Engineer: The target is a thioredoxin family protein from Bdellovibrionales, possibly a single domain of it.

Target sequence: MADYKLVYFRGCPNYLPAEELLRSAGVKFESVCQDDLSNSDPLKNYSSPTLLINNKIVFGSEAVGGGCSMPLPSKEELLKILET

Starting nanobody, numbered sequentially: QVQLQESGGGLVEAGGSLRLSCLGSGLISDRQKVGWFRQAPGKEREFVASINFYLDRTNYADSVKGRFTISRDNAKNTVYLQMSSLKPEDTAVYYCAGKELYEPYVWGQGTQVTVSS

Analyst: Every structure and binding effect here comes from computation rather than measurement.

Engineer: The first mutant is L55D+R57K, in CDR2. The binder's Leu55 rests against target Leu82 and Glu83, while its Arg57 grazes target Ala25 and Glu83. What happens?

Analyst: It is predicted to bind far worse, with no reliable docked structure, so the starting design remains the template. Aspartate would put a negative charge beside a leucine and a glutamate, a likely mismatch, though this mutant cannot separate the changes.

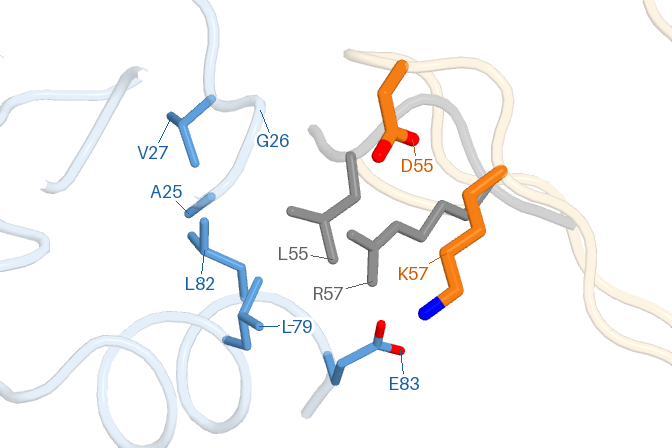
L55D+R57K overlaid on the template's pose near target Ala25, Leu82 and Glu83, with old side chains gray, new ones orange and target residues blue. In every panel, a dashed line is a polar contact in that particular model; the discussion ignores those that don't recur across predictions.

Engineer: And K33H+L55H+Y102F? Besides Leu55, this alters binder Lys33, which hydrogen-bonds to the target's Glu83 backbone, and binder Tyr102, which bonds to the target's Ile57 backbone and touches its Ile81.

Analyst: A large predicted loss, again without a credible pose. Histidine is shorter than lysine and more polar than leucine, and phenylalanine lacks tyrosine's hydroxyl, so any of them could contribute.

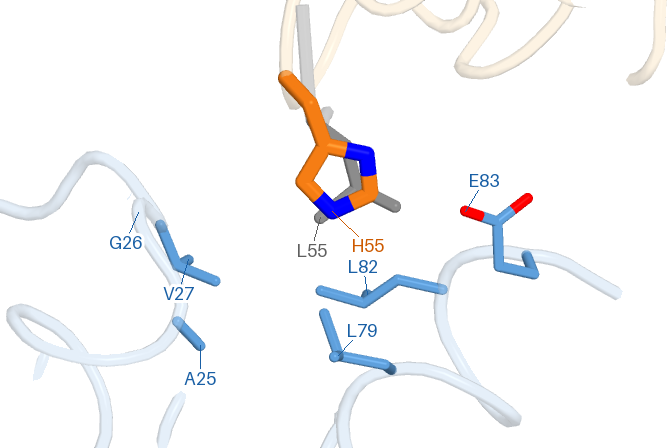
L55H overlaid on the template's pose near target Val27, Leu82 and Glu83.

Engineer: What about R57K alone, replacing the arginine that skims target Ala25 and Glu83?

Analyst: It is predicted to bind better and becomes the template. Binder Lys57 forms a salt bridge with target Glu83, probably because it places its charge more suitably. That also points to L55D as the trouble in the first mutant.

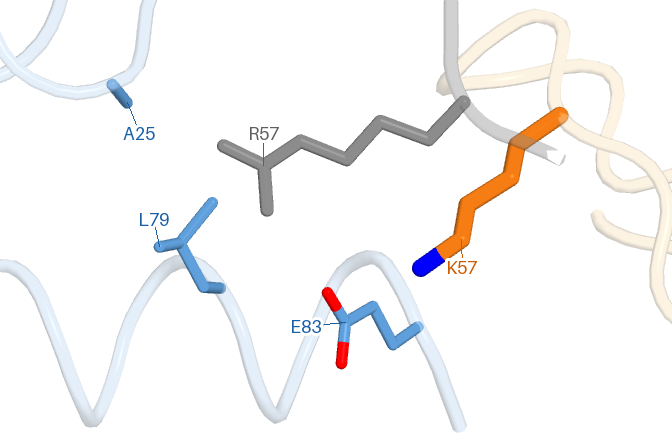
R57K with target Ala25, Leu79 and Glu83.

Engineer: In this template, binder Asp30 in CDR1 only brushes target Asn54. How does D30L do?

Analyst: It is a poorer predicted binder and is set aside. The leucine finds no lasting partner. Across the interface, binder Leu101 moves from target Val58 to Lys56, and binder Tyr102 bonds to the target's Ile57 backbone. These shifts don't clearly explain the loss.

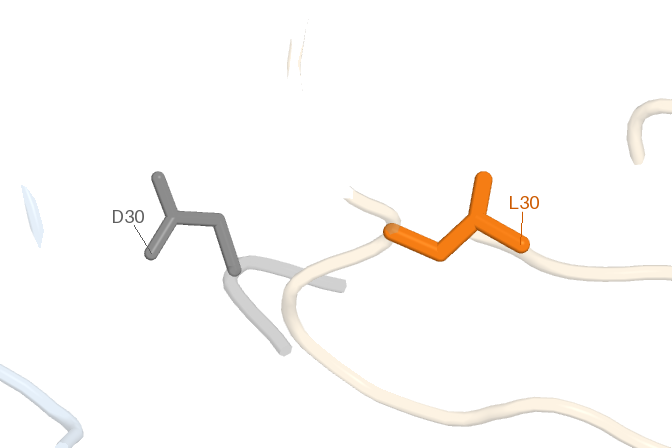
D30L, with the old binder overlaid on the new pose and no target residue near enough to draw.

Engineer: Next is F53P. The binder's Phe53, in CDR2, has just a glancing contact with target Ala2.

Analyst: Predicted binding is reduced. Proline grazes target Met1 and Ala2, but the pose moves. Binder Glu103 gains a salt bridge to target Lys56, while binder Gln32 loses its bonds to the target's Ile81 and Leu82 backbone. Proline's restricted backbone may reshape the loop.

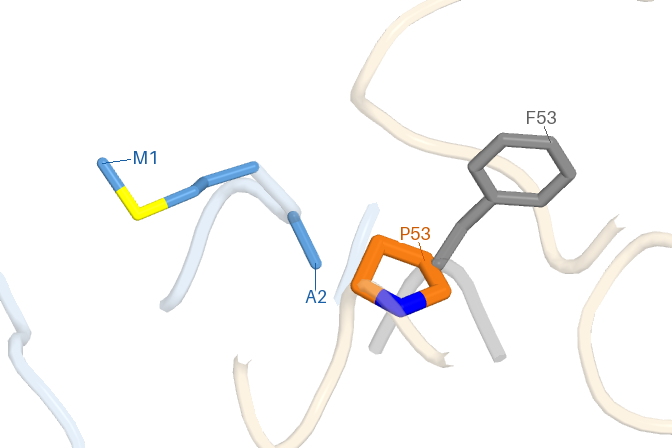
F53P beside target Met1 and Ala2.

Engineer: Binder Glu100, in CDR3, forms a salt bridge with target Lys56. What does E100Q do?

Analyst: It underperforms badly in silico. Glutamine holds no steady contact, and the binder slips, its Gln32 and Asn52 releasing the target's Leu82 backbone while new bonds form at target Glu83 and Thr84. Since glutamine is similar in size, the negative charge probably anchors the pose.

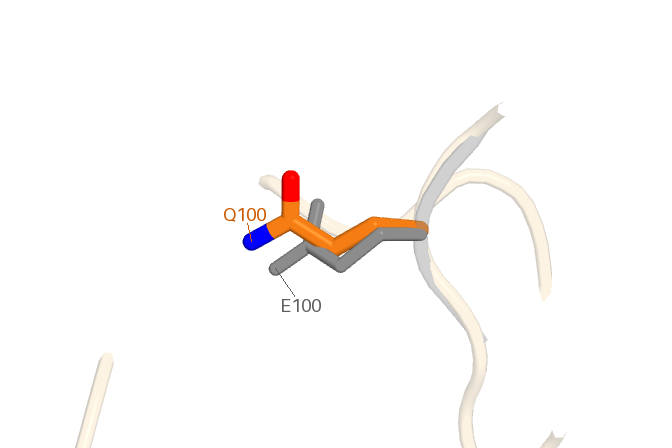
E100Q, with the old binder overlaid on the new pose and no target residue within drawing range.

Engineer: And Y54L? Binder Tyr54 lies against target Ile53, and its backbone hydrogen-bonds to target Tyr4.

Analyst: That is a far poorer predicted binder. Leucine touches target Ile53, Lys56 and Val58, and its backbone bonds to target Asn54 instead. The pose shifts and the hydrogen bonds to target Leu82 disappear. Tyrosine seems to hold an alignment that plain hydrophobic contact cannot.

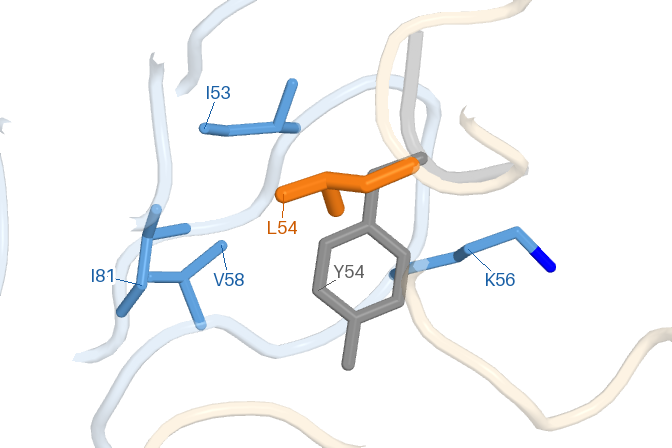
Y54L near target Ile53, Lys56 and Val58, with the old binder overlaid on the new pose.

Engineer: Y54F+L55N alters that tyrosine and its neighbor, the leucine on target Leu82 and Glu83. How does it fare?

Analyst: Predicted binding falls sharply, and no dependable pose emerges. Losing the hydroxyl could matter, as could putting a polar amide against the target's leucine.

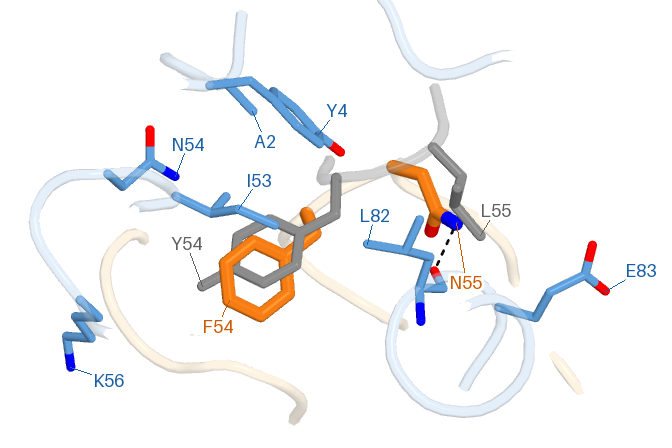
Y54F+L55N near target Tyr4, Ile53, Leu82 and Glu83.

Engineer: What of L55H+E100R, at the binder's contacts with target Leu82 and Glu83 and its salt bridge to target Lys56?

Analyst: It is predicted to bind much worse, with no convincing placement. Arginine would face a like charge, and merely neutralizing that position was already costly. The histidine's share is unknown.

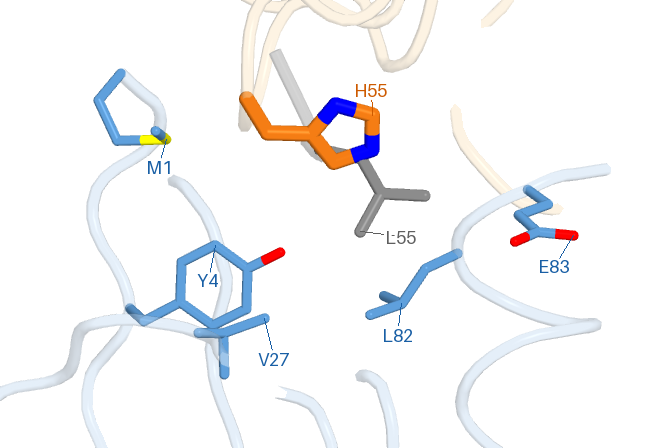
L55H overlaid on the template's pose near target Tyr4, Leu82 and Glu83.

Engineer: Then Y54M+D56W. Binder Tyr54 meets target Tyr4 and Ile53, and binder Asp56 leans on target Met1.

Analyst: A heavy predicted loss, and the docking is uncertain. Flexible methionine may not seat the loop as tyrosine does, and tryptophan may be too bulky for the aspartate's place.

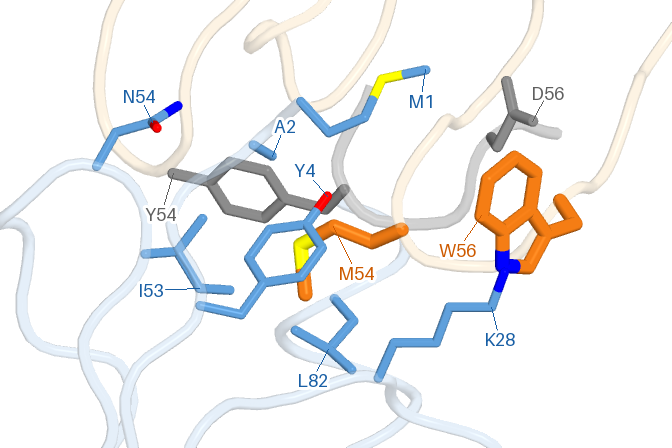
Y54M+D56W near target Met1, Tyr4, Lys28 and Ile53.

Engineer: How about D30L+Q32H+Y102R? Binder Asp30 brushes target Asn54, and binder Gln32 bonds to the target's Ile81 and Leu82 backbone. Binder Tyr102 bonds to the target's Val58 backbone and touches its Ile81.

Analyst: Predicted binding is greatly reduced, so the template still carries only R57K. In a shifted pose, the leucine has no stable partner, the histidine bonds to target Leu82 and touches Thr84, and the arginine bonds to the target's Ile57 and Val58 backbone. These reasonable contacts don't account for so large a loss.

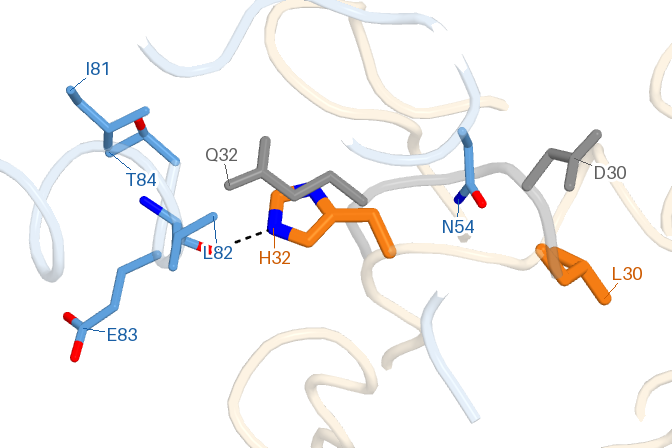
Q32H and D30L with target Asn54, Leu82 and Thr84.

Engineer: Next, L55M+K99S+L101K. Binder Leu55 covers target Leu82 and Glu83, binder Lys99 touches target Thr84 and bonds to its backbone, and binder Leu101 sits on target Val58.

Analyst: It underperforms by a wide margin in silico, with no trustworthy pose. Serine may be too short to reach target Thr84, and lysine brings charge to a hydrophobic contact. Even the mild methionine change cannot be cleared.

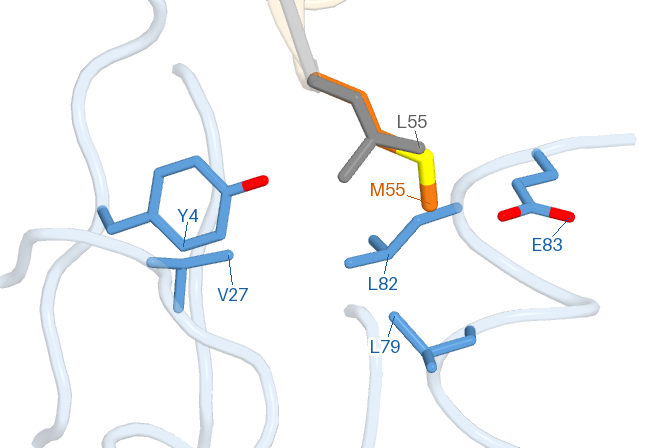
L55M overlaid on the template's pose near target Val27, Leu82 and Glu83.

Engineer: F53I+L55F keeps both binder positions hydrophobic, one grazing target Ala2 and the other on target Leu82 and Glu83. What follows?

Analyst: It is a much poorer predicted binder, with no well-defined complex. Shape may matter as well as hydrophobicity: isoleucine branches next to the backbone, and phenylalanine may crowd the leucine's site.

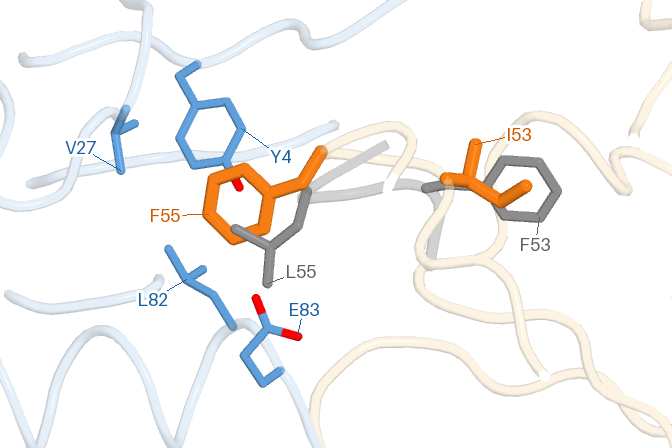
L55F and F53I near target Tyr4, Val27, Leu82 and Glu83.

Engineer: And E100H+L101F, where the binder's glutamate pairs with target Lys56 and its leucine touches target Val58?

Analyst: A steep predicted loss, without a reliable pose. Histidine removes the negative charge, as glutamine did, which might suffice. The phenylalanine's effect cannot be separated.

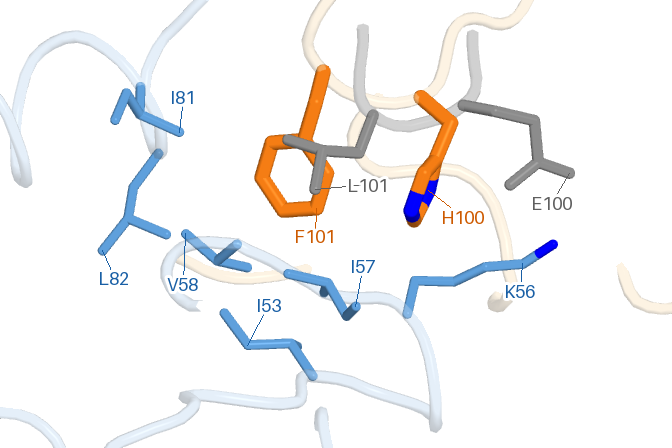
L101F and E100H near target Lys56, Val58 and Ile81.

Engineer: Y54F by itself removes only the hydroxyl from the binder tyrosine at target Tyr4 and Ile53. What then?

Analyst: It is predicted to bind far worse. Much like leucine, phenylalanine settles on target Lys56 and Val58, its backbone bonds to target Asn54, and the displaced binder loses its bonds to target Leu82. The hydroxyl apparently helps select the pose, although the contacts don't show how, since tyrosine's hydrogen bond uses its backbone.

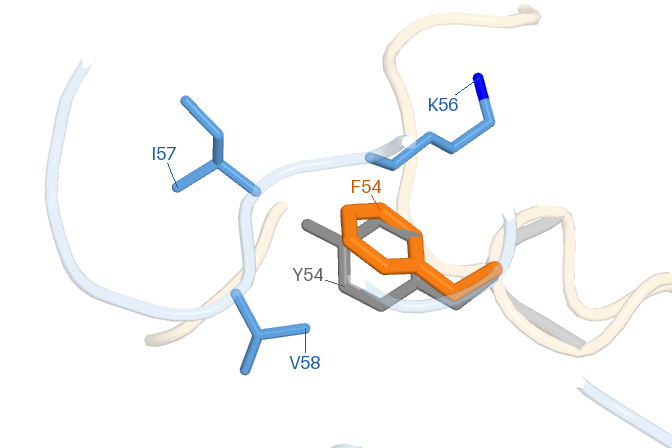
Y54F near target Lys56, Ile57 and Val58, with the old binder overlaid on the new pose.

Engineer: What about Q32H+Y102F? Binder Gln32 bonds to the target's Ile81 and Leu82 backbone, while binder Tyr102 bonds to target Val58 and touches Ile81.

Analyst: It outperforms the template in silico and replaces it. The histidine keeps the bond to target Leu82 and lies against Leu82 and Thr84. The phenylalanine gives up its hydrogen bond but stays on target Ile81. Added packing may outweigh the lost bonds, though neither change can take sole credit.

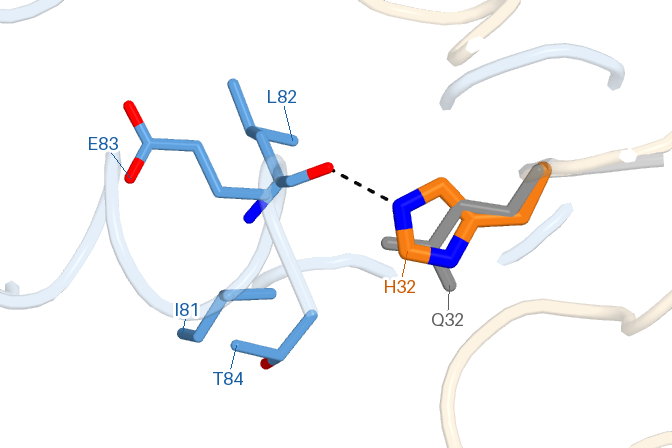
Q32H with target Ile81, Leu82, Glu83 and Thr84.

Engineer: Now D30L+R31L+F102R. In this template, binder Asp30 bonds through its backbone to target Asn54, binder Arg31 has no persistent contact, and binder Phe102 rests on target Ile81.

Analyst: Predicted binding is improved, and all three changes enter the template. Binder Leu30 rests on target Asn54, binder Arg102 bonds to the target's Ile57 and Val58 backbone, and binder Glu100 adds packing against target Lys56. This sequence differs from the much poorer D30L+Q32H+Y102R mutant only by R31L, so that change matters in this background. Yet binder Leu31 has no steady partner, so any explanation, such as altered loop shape or charge, is indirect.

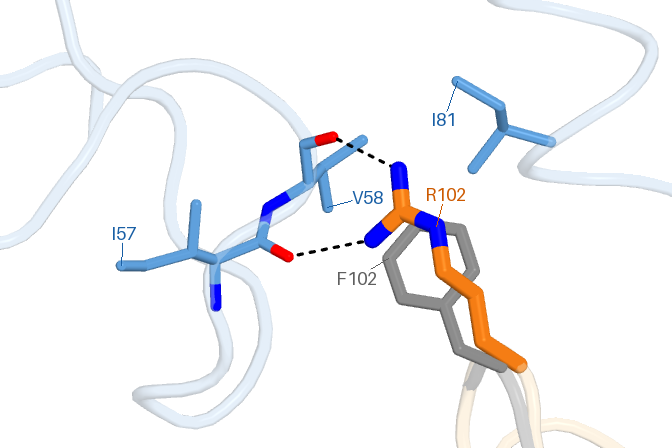
F102R with target Ile57, Val58 and Ile81.

Engineer: And L101W, enlarging the binder leucine that sits on target Val58?

Analyst: A large predicted loss, so the leucine stays. Tryptophan spreads over target Lys56, Ile57, Val58 and Ile81 and bonds to the Ile81 backbone. However, binder Lys99 loses its bond to target Thr84, binder Arg102 its bond to target Ile57, and binder Glu100 its packing on target Lys56. The big ring probably displaces its neighbors.

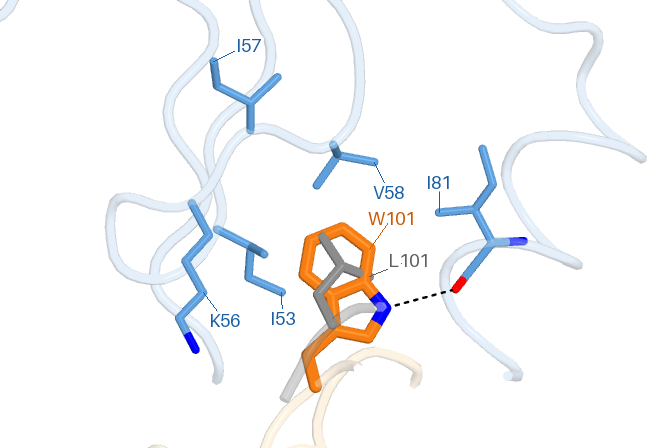
L101W among target Ile53, Lys56, Ile57, Val58 and Ile81.

Engineer: Which design is best overall?

Analyst: The one carrying D30L+R31L+Q32H+R57K+Y102R. It is predicted to bind far better than the start, with a confidently modelled interface.

Final sequence: QVQLQESGGGLVEAGGSLRLSCLGSGLISLLHKVGWFRQAPGKEREFVASINFYLDKTNYADSVKGRFTISRDNAKNTVYLQMSSLKPEDTAVYYCAGKELREPYVWGQGTQVTVSS

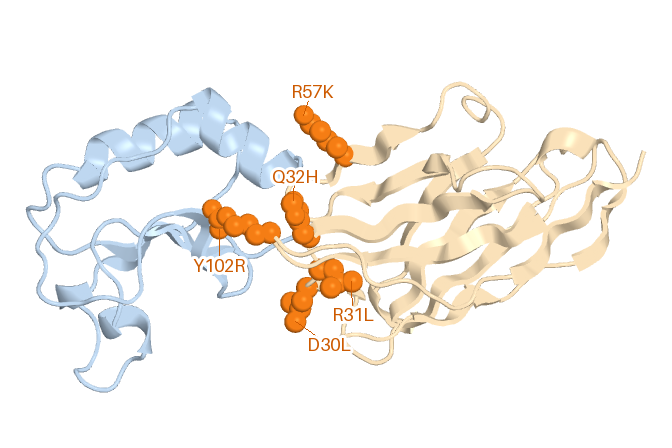
The final complex, with the target pale blue, the binder pale orange and side chains that differ from the start as orange spheres.

Engineer: So what does this target want from a binder?

Analyst: The predictions favor hydrogen bonds to the backbone at its C-terminal end: binder His32 and Asn52 to target Leu82, binder Lys33 to Glu83, and binder Lys99 to Thr84. Along the target's strand, they favor a negative charge at binder position 100 for Lys56, a modest hydrophobe at 101 for Val58, and arginine at 102 for the Ile57 and Val58 backbone. That arginine and leucine at 30 succeed only in the design that also has leucine at 31.

In CDR2, they favor tyrosine specifically at 54, against target Tyr4 and Ile53, and lysine over arginine at 57. Leucine at 55 looks worth keeping on target Leu82 and Glu83, although its replacements always come with other changes.

They disfavor proline at 53, removing the hydroxyl at 54 or the charge at 100, and tryptophan at 101, whose extra contacts come at its neighbors' expense.